The target is a protease inhibitor from Pseudonocardiaceae.

Target sequence: MELKVSDGPTGSVVARTRYLYCDPTGGNHPHGTGACHDLDVAHGNLESLPGAPGKPCPGLYAPVKVTALGDWRGQPVYFNRTYRNQCVLRISTGPVFQF

Starting antibody Fv, numbered sequentially along each chain: VH: QVQLQQPGAELVKPGASVKVSCKASGYTSTSHFIYWVKQRPGQGLEWIGRIFPAFDYINYNQKFKGKATLTVDKSSSTAYMQLSSLTSEDSAVYYCAINILGKHPLMGYWGQGTSVTVSS VL: DIVMTQSQKFMSTSVGDRVSVTCKASQNVDIDLAWYQQKPGQSPKALIYSASIRYSGVPDRFTGSGSGTDFTLTISNVQSEDLAEYFCQQSNGDPHTFGAGTKLELK

Predicted complex (target, then binder):
Amino acid sequence: MELKVSDGPTGSVVARTRYLYCDPTGGNHPHGTGACHDLDVAHGNLESLPGAPGKPCPGLYAPVKVTALGDWRGQPVYFNRTYRNQCVLRISTGPVFQF
Amino acid sequence: QVQLQQPGAELVKPGASVKVSCKASGYTSTSHFIYWVKQRPGQGLEWIGRIFPAFDYINYNQKFKGKATLTVDKSSSTAYMQLSSLTSEDSAVYYCAINILGKHPLMGYWGQGTSVTVSS
Amino acid sequence: DIVMTQSQKFMSTSVGDRVSVTCKASQNVDIDLAWYQQKPGQSPKALIYSASIRYSGVPDRFTGSGSGTDFTLTISNVQSEDLAEYFCQQSNGDPHTFGAGTKLELK
């Protein structure tokens, strides 16, 4: 699965790309084992990721755009979402976009 | 076995358009990218763009926006690249290539290439 | 765009030699690098992905190494069929740019 994280709507920050494989865990994702576990729990549906529940996020507007594009056990996957800030991203998606 | 069939050559006039086909066979995955690459003699390889047919996701090299248009006919498993407003700079060999998602993040299978010649 | 530089356009070698083709990225591309082989009149053939992993059917004498900005394709025990042009390509940023190529020639 190809994962991308981009800061801001202005294009002033370079997009970061990671490749994640699961079963077995592979690629260059720094949190690959945790990311694969959460994707397995969600059955490959990034809308259903368990996230990282915890303390409330600040209201700071520092938008982060993420994209997932790939395959989960033979099913094509596309996810494209913008989050208000890095904290909201982490709470919503857990380790999947933490790179 | 994966096969990508392209026409061998196209001779076209300046200012015209050409549509290069790439017929894919030999795989059953719906999770694949189709890439297009330009090669001029002595100029190396240029990435034109890619298409992910399952979601109609298209990603162009900005250099080729307005020049190239990528489409797919899913019923025939055929990808197309249309080149518009042809000039001599467009004379090149054009490859399609495929990445079947899983363990192959890049272009593992290539067509034989289509030689496009733009001449008056 | 990320610029991929292959500083040597030509390299001379002999059968049985060990040769190294280098590729340098203008910014960090992590391990998102592939190597391709192209013989005259043929389409490119994939050799290496993720900087160091061989595609199926690629001989063990081809090895890839490096990360970040500096990458090397090493061919040990060069065979006559290895005389070809070699290209690197990064997939860390769009567009997925190629190096200009290095032609391996018989000395």

All structures, and every verdict on whether binding gains, loses or holds, are computed rather than measured.

## Design 1: the third loops

Heavy K103 grazes target Y21, and light N92 makes a backbone hydrogen bond to target T17. What does heavy K103I with light N92Y do?

Predicted affinity falls, so the start remains the reference, the best design so far. Heavy I103 meets target M1 and E2, and light Y92 keeps the backbone bond. However, light D30 loses target N28 and light D32 loses target Y19, which may outweigh the new packing.

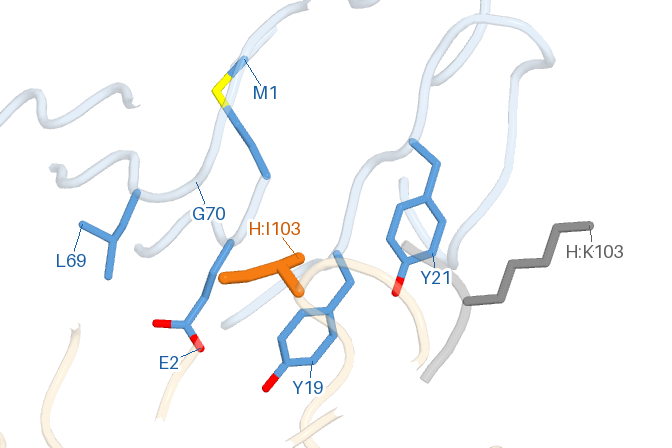
Heavy K103I near target M1, E2 and Y21, with the old binder laid onto the new pose (old side chain gray, new orange, target blue). These views use one predicted model apiece and draw its polar contacts as dashes; the text counts only contacts that most of the models share.

## Design 2: three separate loops

Heavy F55 lies against target P76, V77 and Y78, heavy P105 rests on target Y19, and light D94 pairs with target K4. How does heavy F55Y/P105K with light D94S fare?

It is predicted to be severely damaging. No reliable pose emerges, so contacts cannot explain why. Adding a hydroxyl at a hydrophobic contact and removing a salt bridge are both plausible costs.

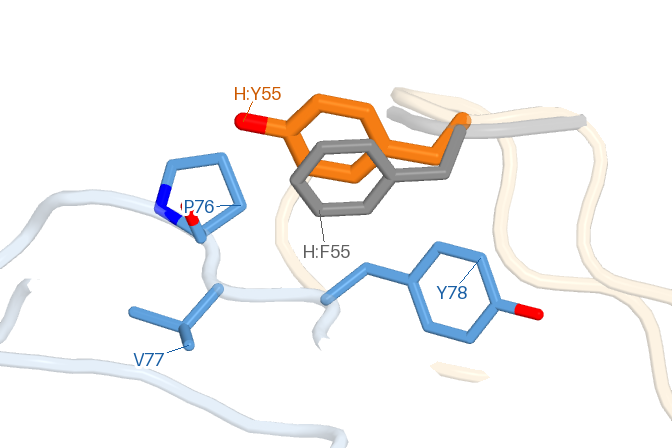
Heavy F55Y laid onto the earlier pose, beside target P76, V77 and Y78.

## Design 3: polar side chains

Alongside heavy F55, heavy Y57 covers target L69 and Y78, while heavy L101 touches target G70. What follows from heavy F55T/Y57H/L101S?

The modelled interaction gets much weaker, and the binder cannot be placed with confidence. All three side chains become smaller and more polar, probably giving up hydrophobic packing.

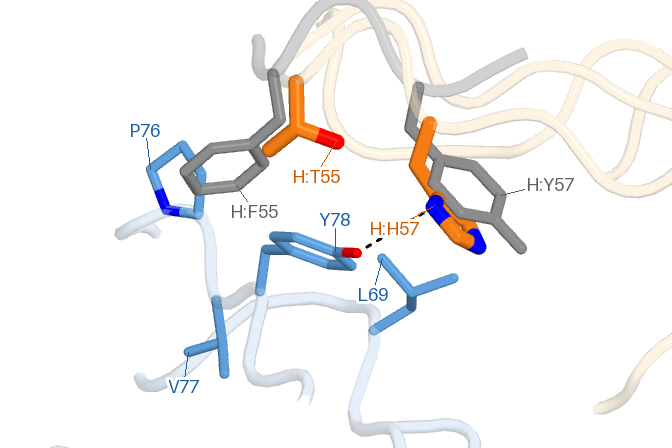
Heavy F55T/Y57H with target L69, P76, V77 and Y78.

## Design 4: methionine and aspartate

Heavy F55 spans target P76 to Y78, and light S91 hydrogen-bonds to target Y19. What happens with heavy F55M and light S91D?

This design is less likely to bind, by the model, and has no dependable pose. Flexible methionine may substitute poorly for a flat ring, or aspartate may bury a charge beside target Y19.

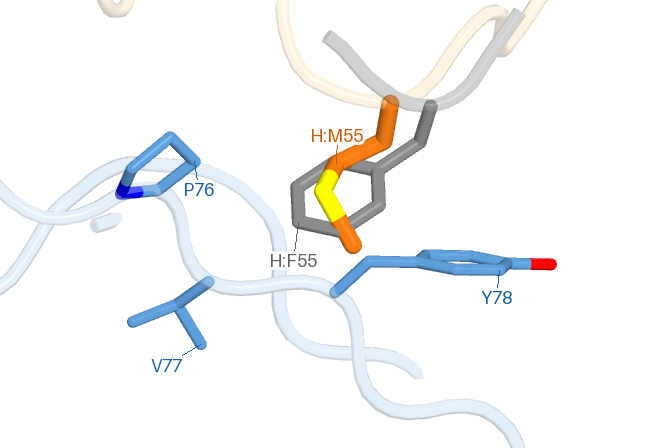
Heavy F55M with target P76, V77 and Y78.

## Design 5: the first light loop

Light D30 and D32 both hydrogen-bond to target N28, and the latter also leans on target Y19. Does light D30P/D32E help or hurt?

It is predicted to impair binding. Light P30 has no lasting contact, while light E32 keeps its bond but packs against target T17 instead. Light S91 also loses its backbone bond to target Y19. The lost hydrogen bonds are a likely cause.

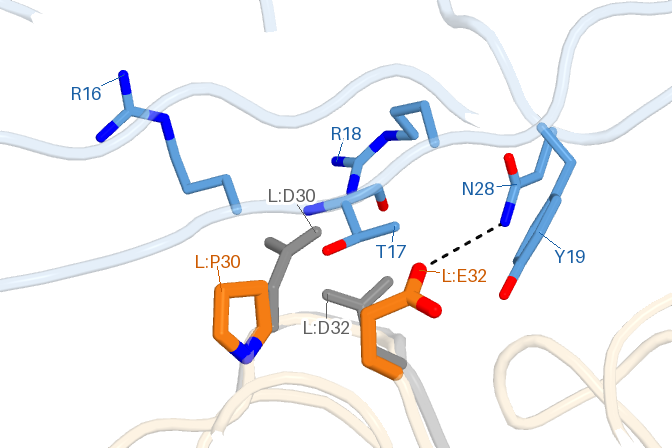
Light D30P/D32E near target T17, Y19 and N28, with the old binder laid onto the new pose.

## Design 6: two shorter, one longer

Heavy S31 hydrogen-bonds to target D71, heavy H104 has no stable partner, and light D94 forms a salt bridge with target K4. What comes of heavy S31A/H104S with light D94E?

Predicted affinity rises, and this becomes the reference. Heavy A31 sits against target P76, and heavy S104 gains a backbone bond to target Y21. Light E94 keeps the salt bridge, though near the like-charged target E2. Serine may let the heavy loop approach target Y21, but no replacement is tested alone.

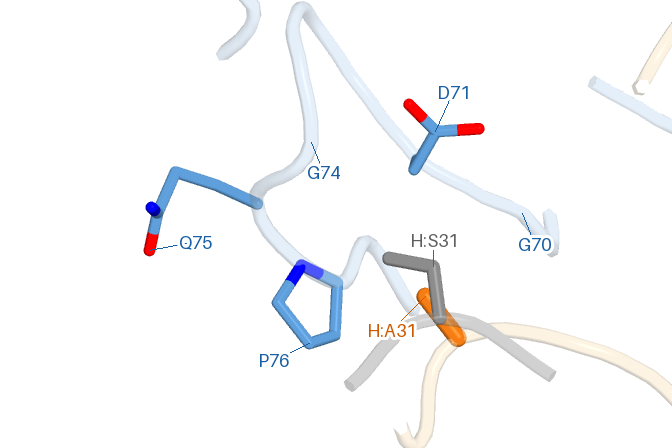
Heavy S31A with target G70, D71 and P76.

## Design 7: charge and ring size

Heavy R50 pairs with target E2 near target K4, heavy Y57 covers target L69 and Y78, and heavy K103 now packs against target Y21 with a backbone bond. How does heavy R50E/Y57W/K103S compare?

Predicted affinity falls sharply, leaving no trustworthy pose. Glutamate could be repelled by target E2, although the bulkier ring or the lost lysine packing could also contribute.

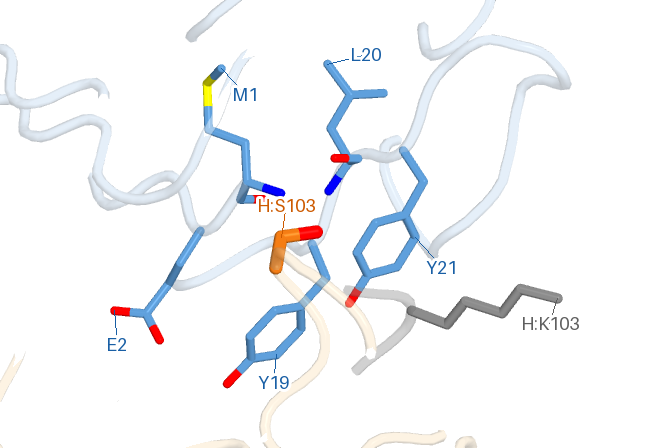
Heavy K103S laid onto the earlier pose, near target E2, Y19 and Y21.

## Design 8: tyrosine and leucine

Heavy G102 skims target Y21, while light D32 touches target Y19 and bonds to target N28. What is the effect of heavy G102Y with light D32L?

The pair is predicted to be tolerated, with about the same binding, and is not carried forward. Heavy Y102 reaches target D71, and light L32 lies against target Y19 and N28. New packing may offset the lost hydrogen bond and the departure of light I31 from target N28.

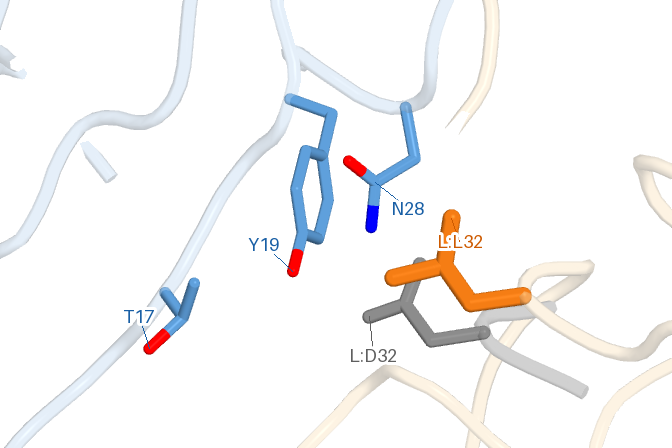
Light D32L with target T17, Y19 and N28.

## Design 9: hydroxyl groups

Heavy A31 touches target P76, heavy S104 has its backbone bond to target Y21, and light H96 brushes target Y19. What does heavy A31S/S104T with light H96Y bring?

The modelled interaction gets weaker. In a shifted pose, heavy S31 meets target D71, heavy T104 scarcely reaches target Y21, and light Y96 has no steady partner. Light D30 and I31 also lose interactions with target N28, so the cost may be spread across both chains.

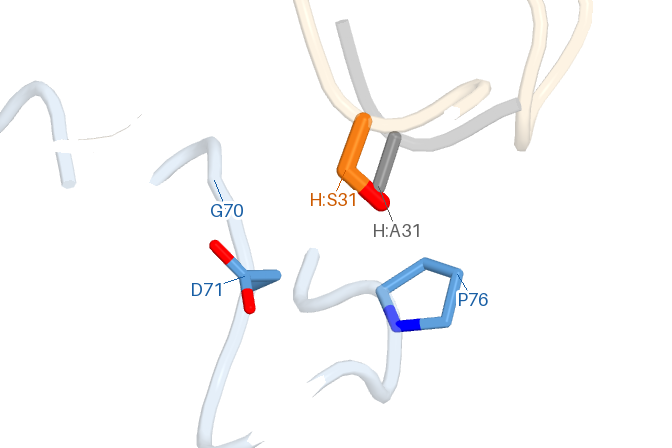
Heavy A31S with target G70, D71 and P76.

## Design 10: tryptophan and leucine

Heavy F33 rests on target L69, and heavy N99 makes no persistent contact. Which way does heavy F33W/N99L move the prediction?

It is predicted to improve binding and becomes the reference. Heavy W33 retains target L69 and hydrogen-bonds to target E2, while heavy L99 just reaches target Y19. The pose shifts: heavy L101 gains a backbone bond to target Y21, heavy A31 moves to target G70 and D71, and heavy R50 loses its salt bridge. Tryptophan's ring and NH plausibly suit a leucine beside an acid, though either replacement could drive the gain.

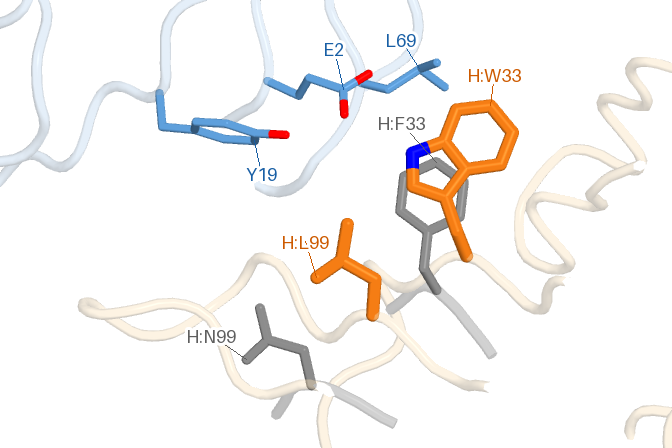
Heavy F33W/N99L with target E2, Y19 and L69.

## Design 11: positive charges

Heavy A31 nestles against target G70 and D71, and light N28 grazes target V14. What results from heavy A31K with light N28R?

Predicted affinity falls. Heavy K31 touches target D71 and P76 and bonds to the backbone of target G74, while light R28 finds no stable partner. Light D32 gains a bond to target T17, but heavy A54 loses target P76. Lysine may crowd that loop, though the contacts give no clear explanation.

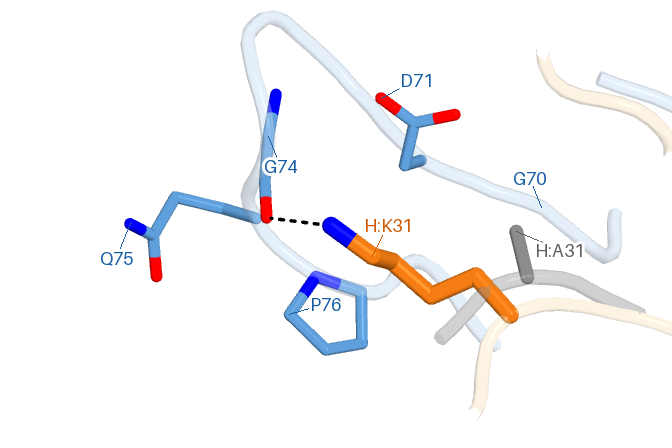
Heavy A31K with target D71, G74 and P76.

## Design 12: the packing residues

Heavy F52 and Y57 share target L69, the latter also covers target Y78, and heavy L106 lies on target Y19. How does heavy F52I/Y57T/L106M do?

It is far less likely to bind, by the model. Heavy I52 and M106 keep their partners, but heavy T57 loses both. Despite new packing elsewhere, the bonds from heavy W33 to target E2 and heavy K103 to target Y21 disappear. Removing the aromatic rings is a likely cost.

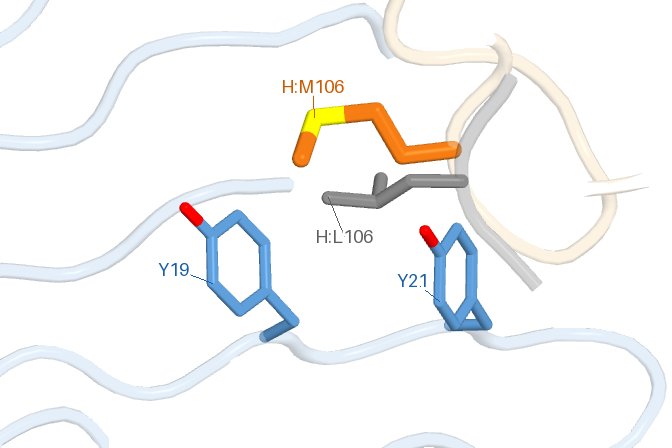
Heavy L106M with target Y19 and Y21.

## Design 13: larger side chains

Heavy G102 lightly touches target Y21 and D71, heavy S104 rests on target Y21, and light N28 skims target V14. What about heavy G102R/S104W with light N28Y?

Predicted affinity is essentially unchanged, and the reference stays. Heavy R102 forms a salt bridge with target D71, heavy W104 spreads over target Y19, Y21, G27 and N28, and light Y28 remains marginal. The added contacts may only repay the cost of desolvating and ordering large side chains.

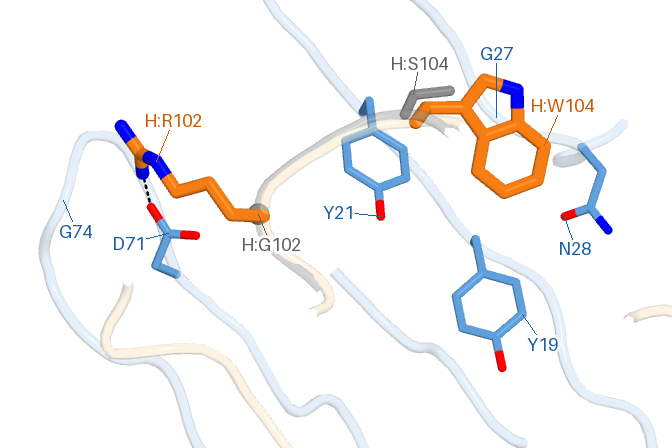
Heavy G102R/S104W with target Y19, Y21, N28 and D71.

## Design 14: revisited positions

Heavy A31 contacts target G70 and D71, heavy L99 brushes target Y19, and heavy S104 touches target Y21. Where does heavy A31S/L99N/S104T lead?

The modelled interaction gets far weaker. Heavy S31 moves to target P76, heavy T104 moves to target Y19, and heavy N99 has no steady contact. The shifted pose restores the heavy R50 salt bridge but costs heavy L101 its bond to target Y21 and heavy L106 its packing against target Y19. Heavy L99 may support the loop's shape, although the other two replacements also appear in unfavorable design 9.

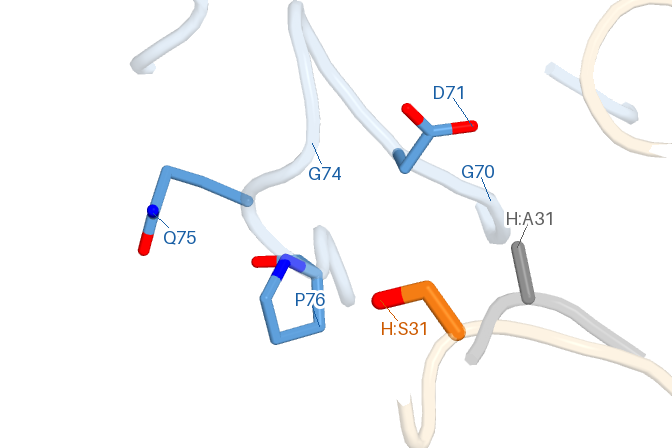
Heavy A31S with target G70, D71, G74 and P76.

## Design 15: valine, glutamate and tyrosine

Heavy A54 touches target P76, while heavy P105 and light H96 now lack stable contacts. What does heavy A54V/P105E with light H96Y yield?

It is predicted to be advantageous and becomes the reference. Heavy V54 keeps target P76, heavy E105 makes a backbone bond to target Y21, and light Y96 grazes target K4. Target E2 gains packing from heavy W33 and regains its salt bridge with heavy R50. Heavy K103 and S104 give up interactions with target Y21, as does light N92 with target K4. Fuller packing by valine and a rearranged third heavy loop may both contribute.

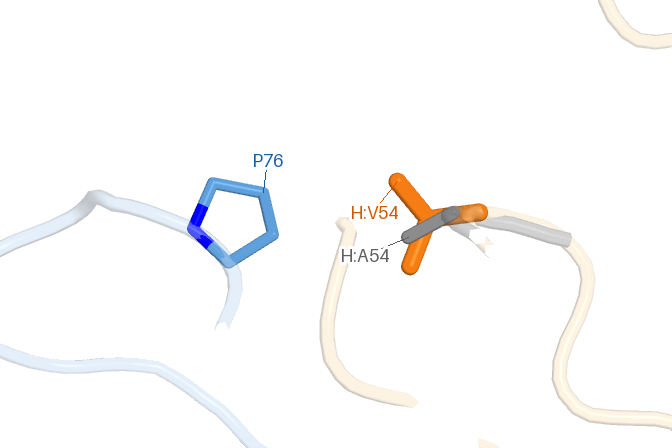
Heavy A54V with target P76.

## What the predictions favor

Design 15 is the best overall, with predicted binding far stronger than at the start. It carries heavy S31A/F33W/A54V/N99L/H104S/P105E and light D94E/H96Y.

Final sequence: VH: QVQLQQPGAELVKPGASVKVSCKASGYTSTAHWIYWVKQRPGQGLEWIGRIFPVFDYINYNQKFKGKATLTVDKSSSTAYMQLSSLTSEDSAVYYCAILILGKSELMGYWGQGTSVTVSS VL: DIVMTQSQKFMSTSVGDRVSVTCKASQNVDIDLAWYQQKPGQSPKALIYSASIRYSGVPDRFTGSGSGTDFTLTISNVQSEDLAEYFCQQSNGEPYTFGAGTKLELK

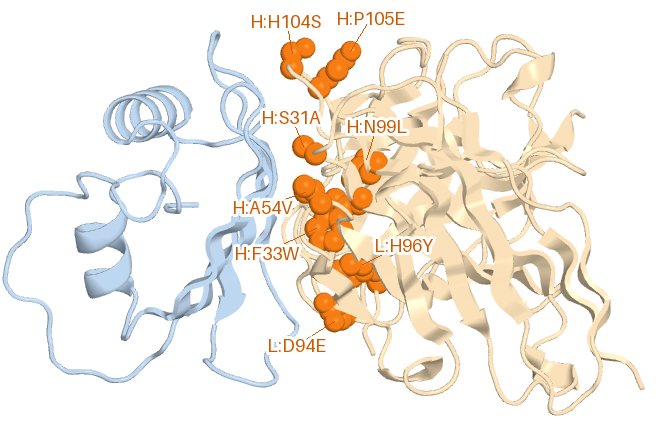
The final complex, with the target pale blue, the binder pale orange and side chains that differ from the start as orange spheres.

Because replacements always come in groups, preferences at single positions are inferences. The predictions favor aromatic rings at heavy 52, 55 and 57 over the target patch of L69 and P76 to Y78, flanked by compact nonpolar residues at heavy 31 and 54. Target E2 suits tryptophan at heavy 33 and a positive charge at heavy 50.

They also favor a third heavy loop whose L101, E105 and L106 make backbone bonds to target Y21, with both leucines against target Y19 and heavy L99 possibly supporting them. The light chain adds an acid at 30 for target R18, a ring at 49 for target Y19, and hydrogen bonds from 32, 92 and 94 to the backbone of target T17, A15 and V13.

The predictions disfavor combinations that replace the second heavy loop's rings, reverse the charge at heavy 50, or put lysine or serine at heavy 31. Extra bulk at heavy 102 and 104 adds contacts without raising predicted affinity.